The target is a SiaC family regulatory phosphoprotein domain-containing protein from Chloracidobacterium.

Target sequence: MQTLYIEKTKATPRIAFDAATGILNMEGDSYPENAMHFYQPVLDWLSLYLIESFTPITLNFRLDYFNTSSSKCIITILEMVEHAVKAGRTVTLNWHYYEDDDDMREHGEEFAEDFSIPFKFVAIPS

Starting antibody Fv, with heavy (HC) and light (LC) chains each numbered sequentially: VH: QVQLVQSGAEVKKPGASVKVSCKGSGYTFTDHAMHWVRQAPGQRLEWIGEIYPEAGIIKYNQKFKGRVTLTVDISASTAYMELSSLRSEDTAVYYCARADYPNSVLVFDIWGQGTLVTVSS VL: DVVMTQSPLSLPVTPGEPASISCRSSQSLVEESLTPYLNWYLQKPGQSPQLLIYGISNRYSGVPDRFSGSGSGTDFTLKISRVEAEDVGVYYCMQTYGKPKTFGQGTKVEIK

Modelled complex:
């Protein structure tokens, strides 16, 4: 299965999902005009990956900002991964946040409460 | 050709405000965030903040808390940095810099010529 | 703040000789599988800064191949294989990992 790579823009994150290693990275800012249009290839790739592979998953999220429509797409990603966790797959999510960004930390904590995915919180100096 | 052209040098007294302009040309202004960086005489470069023209997203260096305002006029392809409550240590050359993301790495690929702001009593 | 420390701060060189500039960060700028957060800029006398190297080792468009960048973790190096007169100026490393973005003190390269 090929790596999914989408280069960062001003408004959309870098996507680097590697099926061979199970390392799935999302980094940058997310406020596309049409969130579903941007995220649909990510969701399609992830749907196939979760069927074809059983290797441990490491999710790395470093989102300096995301809007409400992006949040809904992120929730869909987490729902898909949670289904795999409940089926016995090993997953760790590394949630990155600036130390002074209480809102971003809170978003991660809310996701960690809502999903049975193990979260690790990574503070970025600020 | 891509250019950022800034307003001319300013001399201000402590407590005043200054507003530096940065006009972009040769590219689609709204496709790039604008950053502001300053350099006091003989000192290192210092990041002030960034603004995304269409999204209205603005991020500031906390050091300038409450004193800096970043704005844009999209129709004029111009970014502005206003610094208030000026102090003598605000004497510096102020740069605007255009952001880009080659290989997803944030870079400042085009810089304005700089605007000297001198704060003296 | 992420502190960037450059060495040396002054580097007189003879034309045609190599030069090497060190940059150290107070925090790792390299997280496996994320983008590298270290860039190099040159400020020639009387000019604005210009981009040389991005993401540790990538030369920006138009930058001569005598410039190279390397490093990992907290330690980074800019090398000039053969210094030319046009290379004089102040070299800055910059981190984009933390907020605020921060620069090193600068390394002044000059012809002796």
């Amino acid at each position: 299965m090929q790596t999914l790579y989408i280069e960062k823009t001003k408004a959309t994150p870098r996507i680097a999902f590697d099926a061979a290693t199970g390392i799935l990275n999302m980094e940058g800012d997310s406020y596309p005009e049409n969130a579903m249009h941007f995220y649909q290839p990510v969701l399609d790739w992830l749907s196939l990956y979760l069927i074809e592979s059983f290797t441990p998953i490491t999710l790395n999220f470093r989102l300096d900002y995301f809007n409400t429509s992006s949040s809904k797409c992120i929730i869909t990603i987490l729902e898909m991964v949670e289904h795999a966790v409940k089926a016995g797959r090993t997953v760790t999510l590394n949630w990155h946040y600036y130390e002074d960004d209480d809102d971003m930390r809170e978003h991660g904590e809310e996701f960690a409460e809502d999903f049975s995915i193990p979260f690790k919180f990574v503070a970025i100096p600020s | 050709q891509v250019q950022l052209v800034q307003s001319g040098a300013e001399v201000k007294k402590p407590g005043a405000s200054v507003k530096v302009s940065c006009k972009g040309s040769g590219y689609t202004f709204t496709d790039h965030a604008m950053h502001w960086v300053r350099q006091a005489p003989g000192q290192r470069l210092e990041w002030i903040g960034e603004i995304y023209p269409e999204a209205g997203i603005i991020k500031y260096n906390q050091k300038f808390k409450g004193r800096v305002t970043l704005t844009v006029d999209i129709s004029a392809s111009t970014a502005y940095m206003e610094l208030s409550s000026l102090r003598s240590e605000d004497t510096a050359v102020y740069y605007c810099a255009r952001a880009d993301y080659p290989n997803s790495v944030l870079v400042f690929d085009i810089w304005g010529q700089g605007t000297l702001v001198t704060v003296s009593s | 703040d992420v502190v960037m420390t450059q060495s040396p701060l002054s580097l007189p060189v003879t034309p045609g000789e190599p030069a090497s500039i060190s940059c150290r960060s107070s925090q790792s700028l390299v997280e496996e599988s994320l983008t590298p957060y270290l860039n190099w800029y040159l400020q020639k006398p009387g000019q604005s800064p210009q981009l040389l190297i991005y993401g540790i080792s990538n030369r920006y468009s138009g930058v001569p191949d005598r410039f190279s960048g390397s490093g990992s973790g907290t330690d980074f190096t800019l090398k000039i294989s053969r210094v030319e007169a046009e290379d004089v100026g102040v070299y800055y490393c910059m981190q984009t990992y933390g907020k605020p973005k921060t620069f090193g003190q600068g390394t002044k390269v000059e012809i002796k």

Every structure here is computed, and every verdict on binding is a prediction drawn from the modelled interface, not a measurement.

## LC K99Q

In the starting design, our first reference, LC Lys99 of CDR-L3 forms a salt bridge with target Asp100, lies against Tyr98 and Ser126, and shares a backbone hydrogen bond with Pro125. What happens with glutamine here?

The modelled interface deteriorates. No reliable pose emerges, though losing the charge opposite Asp100 is a plausible cause.

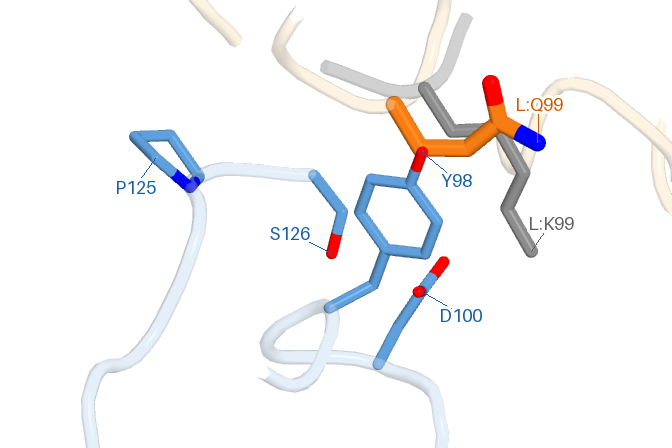
LC K99Q, with the old side chain gray, the new one orange, and target Tyr98, Asp100, Pro125 and Ser126 blue. Only one of the repeated predictions is pictured each time, with dashes for its possible hydrogen bonds; only those that persist from model to model count as bonds in the text.

## HC S104R

HC Ser104 in CDR-H3 hydrogen-bonds to target Tyr5, Glu7 and the backbone of Lys8, and rests against Arg14. How does arginine fare?

This replacement makes the modelled interface deteriorate. Its contacts are uncertain, but a long side chain probably crowds a site where serine fits closely.

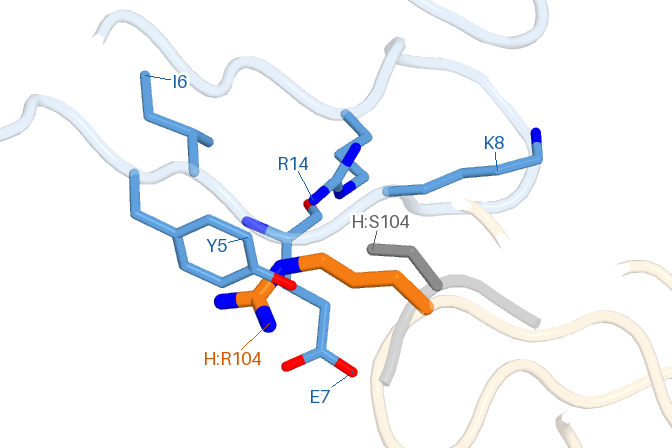
HC S104R laid onto the reference pose, with target Tyr5, Glu7, Lys8 and Arg14.

## LC Y37S

LC Tyr37 in CDR-L1 touches and hydrogen-bonds to target Glu27 and Arg62. What does serine, with its own hydroxyl, do here?

With serine, the modelled interface deteriorates. The candidate cannot be placed with confidence; presumably the shorter side chain cannot reach those partners.

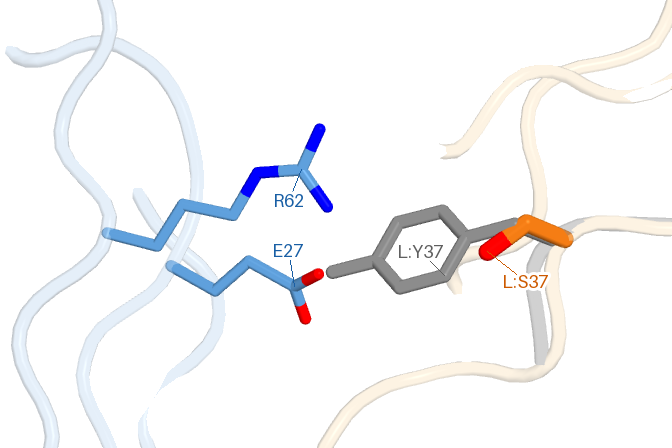
LC Y37S with target Glu27 and Arg62.

## HC E54D

HC Glu54 in CDR-H2 sits near the like charge of target Glu33. What follows from shortening it by one carbon?

The modelled interface improves greatly, and this candidate becomes the reference. Asp54 forms a salt bridge with target Lys10 and both touches and hydrogen-bonds to Tyr31. HC Tyr52 also settles against target Asp29, and HC Tyr101 against Lys10. Relief of the repulsion from Glu33 is likely a major part of the gain.

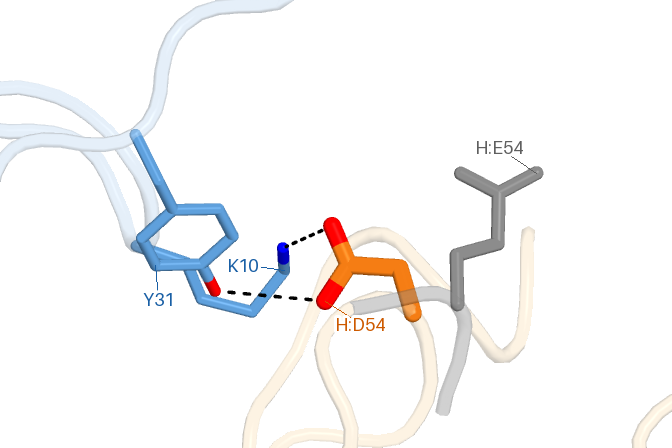
HC E54D with target Lys10 and Tyr31.

## HC Y101F

HC Tyr101 in CDR-H3 lies along target Lys8, Thr9 and Lys10. Does its hydroxyl matter?

The modelled interface is essentially unchanged, so the reference keeps tyrosine. Phenylalanine covers the same residues, suggesting that the ring does the work.

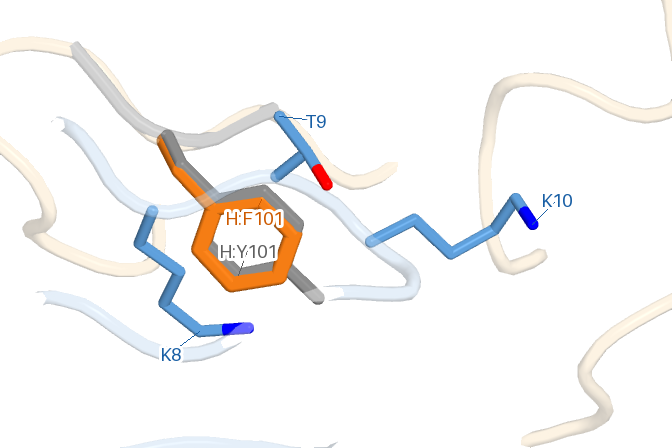
HC Y101F with target Lys8, Thr9 and Lys10.

## LC K99H

LC Lys99 still pairs with target Asp100 and contacts Tyr98, Pro125 and Ser126. How does histidine compare?

The modelled interface deteriorates sharply. Histidine stays against Tyr98, but the salt bridge becomes a hydrogen bond and its contacts with Pro125 and Ser126 disappear. Being mostly neutral, it is probably a poorer partner for Asp100.

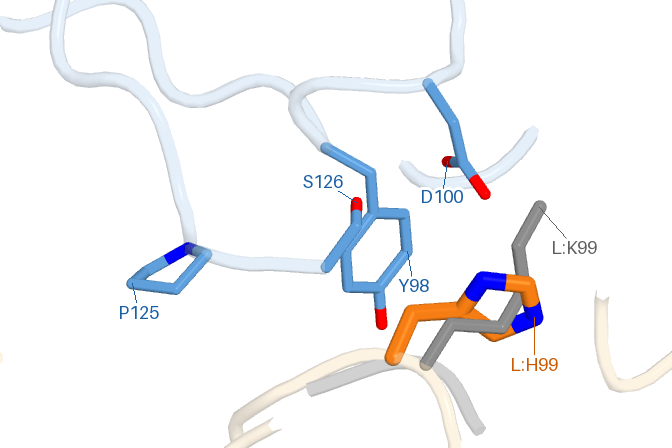
LC K99H with target Tyr98, Asp100, Pro125 and Ser126.

## HC Y101I

What if the ring of HC Tyr101, spanning target Lys8 to Lys10, gives way to branched isoleucine?

Here the modelled interface deteriorates. Isoleucine meets Lys8 and Thr9 but misses Lys10, so covering the whole stretch seems to take the reach of a ring.

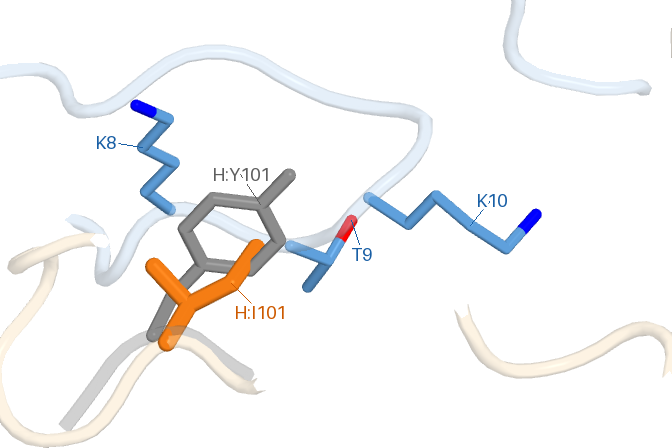
HC Y101I with target Lys8, Thr9 and Lys10.

## LC Y97L

LC Tyr97 in CDR-L3 rests on target Ile124 and Pro125 and has a backbone hydrogen bond with Arg62. How does leucine suit this partly nonpolar patch?

A large deterioration of the modelled interface follows. Leucine keeps Ile124 but loses Pro125, and the backbone bond shifts to target Tyr98. LC Val2 also leaves Pro125, suggesting that the ring helps seat this end of the target.

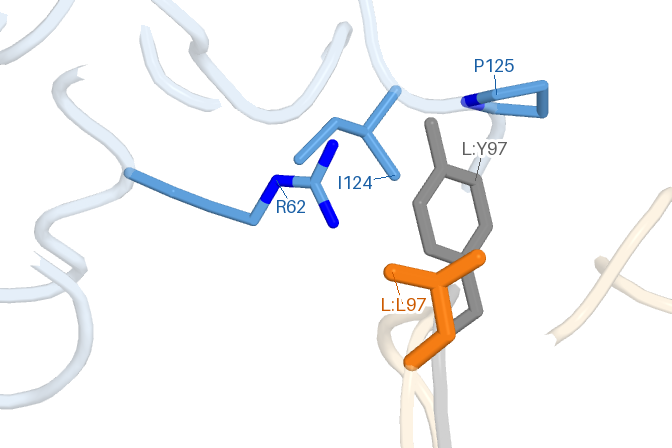
LC Y97L with target Arg62, Ile124 and Pro125.

## LC L34F

LC Leu34 in CDR-L1 lies against Asn25 and Glu27 on a target strand. What does the larger phenylalanine do?

It improves the modelled interface and is carried into the reference. The ring keeps both contacts and extends to target Asn60 and Arg62, probably because a flat face covers the strands more fully. Elsewhere, LC Tyr97 now leans on Arg62 and HC Lys59 pairs with target Asp64, while LC Glu31 loses its hydrogen bond to target His96.

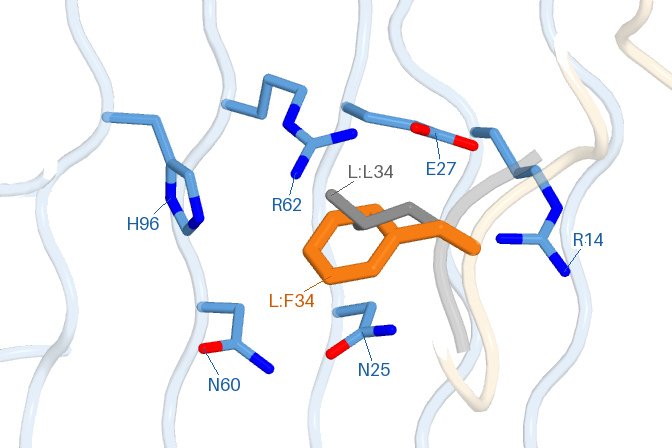
LC L34F with target residues including Asn25, Glu27, Asn60 and Arg62.

## LC Y37V

LC Tyr37 hydrogen-bonds to target Glu27 and Arg62 in this reference too. What is the effect of valine?

The modelled interface deteriorates. Valine only grazes Arg62 and makes neither bond, which supports the idea that this position needs both length and a polar tip.

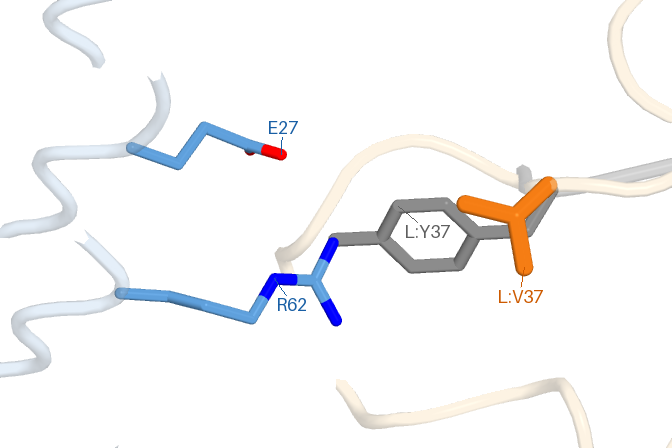
LC Y37V with target Glu27 and Arg62.

## HC Y52K

HC Tyr52 in CDR-H2 touches target Lys10, Asp29 and Tyr31, hydrogen-bonding to Asp29. What comes of trading its ring for lysine?

The modelled interface improves, making this candidate the reference. Lys52 touches the same residues and forms a salt bridge with Asp29, a charge match that likely explains the gain. HC Lys59 meanwhile gives up its salt bridges with target Asp29 and Asp64 and bonds to the Asp64 backbone, and LC Lys101 gains a hydrogen bond to target Tyr98.

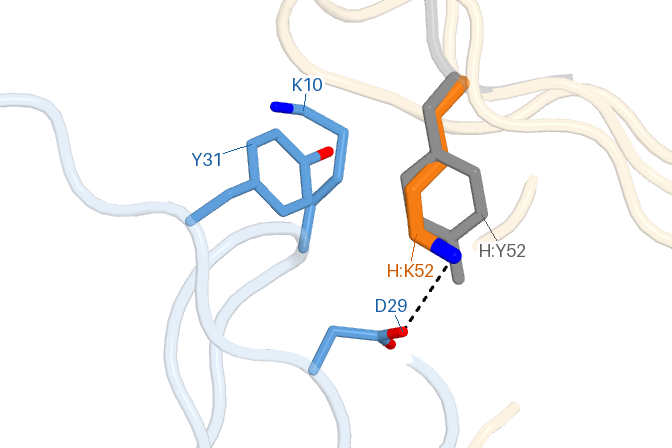
HC Y52K with target Lys10, Asp29 and Tyr31.

## LC Y97I

LC Tyr97 now lies against target Arg62, Ile124 and Pro125. How does isoleucine perform there?

The replacement causes the modelled interface to deteriorate. Isoleucine retains Arg62 and Ile124 and adds a backbone hydrogen bond with target Tyr98, but both it and LC Val2 lose Pro125. As with leucine, the side chain seems too short to span the patch.

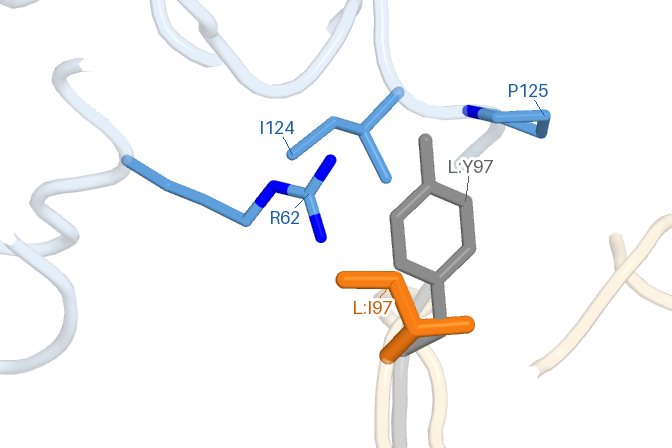
LC Y97I with target Arg62, Ile124 and Pro125.

## HC S104K

HC Ser104 retains its hydrogen bonds to target Tyr5, Glu7 and Lys8, beside Arg14. What does lysine bring?

The modelled interface deteriorates severely. There is no dependable pose to inspect, but as with arginine, bulk and a positive charge near Lys8 and Arg14 are likely causes.

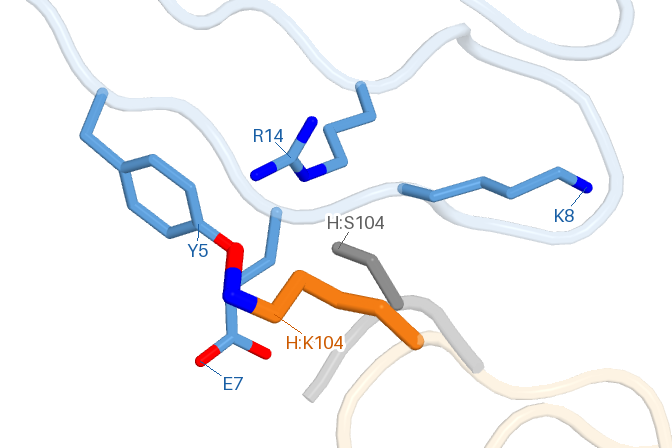
HC S104K with target Tyr5, Glu7, Lys8 and Arg14.

## LC S33G

LC Ser33 in CDR-L1 makes backbone hydrogen bonds to target Arg14 and Asn25. What happens without its side chain?

The modelled interface holds about level, and serine stays in the reference. Glycine makes the same bonds, so the side chain appears to add little.

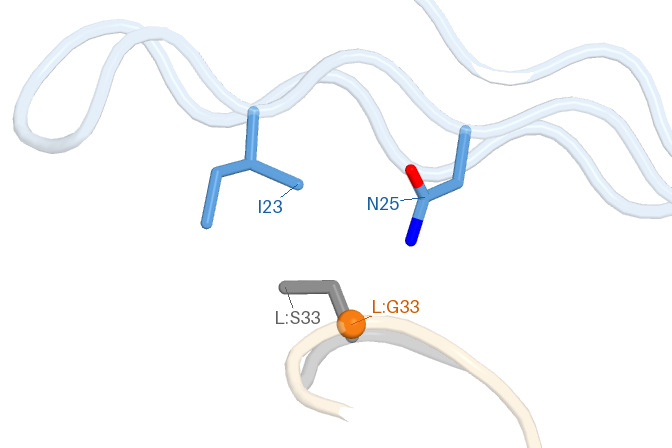
LC S33G with target Ile23 and Asn25.

## HC D54Q

HC Asp54 touches target Lys10 and Tyr31, with a salt bridge to the first and a hydrogen bond to the second. How does neutral glutamine compare?

The modelled interface rates about the same, and the reference keeps aspartate. Gln54 only hydrogen-bonds to Lys10, but HC Asp31 takes up a salt bridge with that lysine, which may compensate. Since glutamine is as long as glutamate, the original drawback was probably a negative charge held near target Glu33.

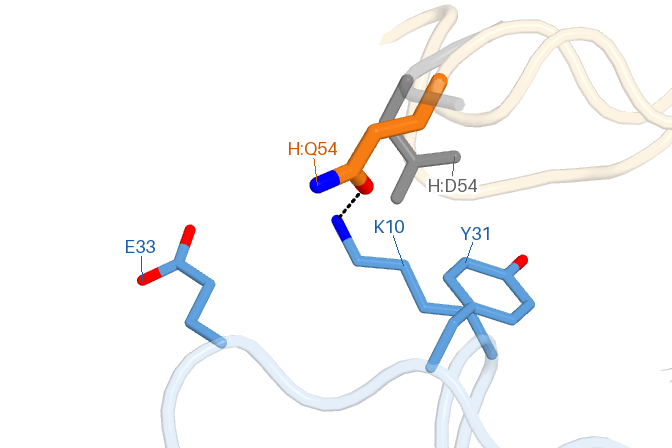
HC D54Q with target Lys10, Tyr31 and Glu33.

## HC H32E

HC His32 in CDR-H1 just brushes target Lys10. What does a negative charge do here?

It leaves the modelled interface much as it was, and the replacement is not kept. Glutamate also makes only glancing contact, apparently too peripheral to pair with Lys10.

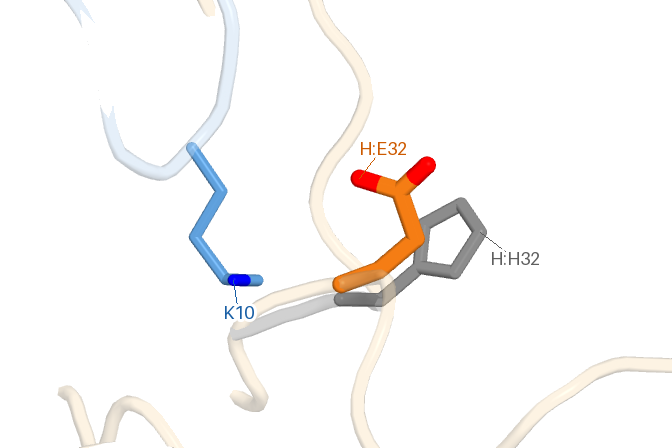
HC H32E with target Lys10.

## What the predictions favor

The best candidate of the series is HC Y52K + HC E54D + LC L34F, whose interface is confidently modelled and greatly improved over the start.

Its sequence: VH: QVQLVQSGAEVKKPGASVKVSCKGSGYTFTDHAMHWVRQAPGQRLEWIGEIKPDAGIIKYNQKFKGRVTLTVDISASTAYMELSSLRSEDTAVYYCARADYPNSVLVFDIWGQGTLVTVSS VL: DVVMTQSPLSLPVTPGEPASISCRSSQSLVEESFTPYLNWYLQKPGQSPQLLIYGISNRYSGVPDRFSGSGSGTDFTLKISRVEAEDVGVYYCMQTYGKPKTFGQGTKVEIK

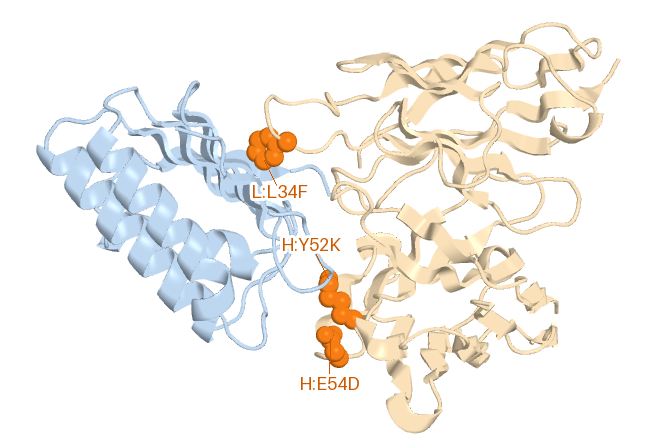
The whole complex, with the target pale blue, the binder pale orange, and the side chains of HC Lys52, HC Asp54 and LC Phe34 as orange spheres.

On the heavy chain, the predictions favor careful placement of charge: lysine at HC 52 opposite target Asp29, and aspartate or glutamine at HC 54, avoiding a glutamate that approaches target Glu33. They prefer an aromatic ring at HC 101 along target Lys8 to Lys10, and a small serine over long, positive side chains at HC 104.

On the light chain, they favor phenylalanine at LC 34 across the target's strands, tyrosine at LC 37 to bond with target Glu27 and Arg62, and tyrosine at LC 97 to reach target Pro125. LC 99 does best with lysine facing target Asp100. The replacements tried at LC 33 and HC 32 matter little, whereas predicted binding suffers when the rings at LC 37, LC 97 or HC 101 give way to smaller, nonaromatic side chains, or when LC 99 loses its charge.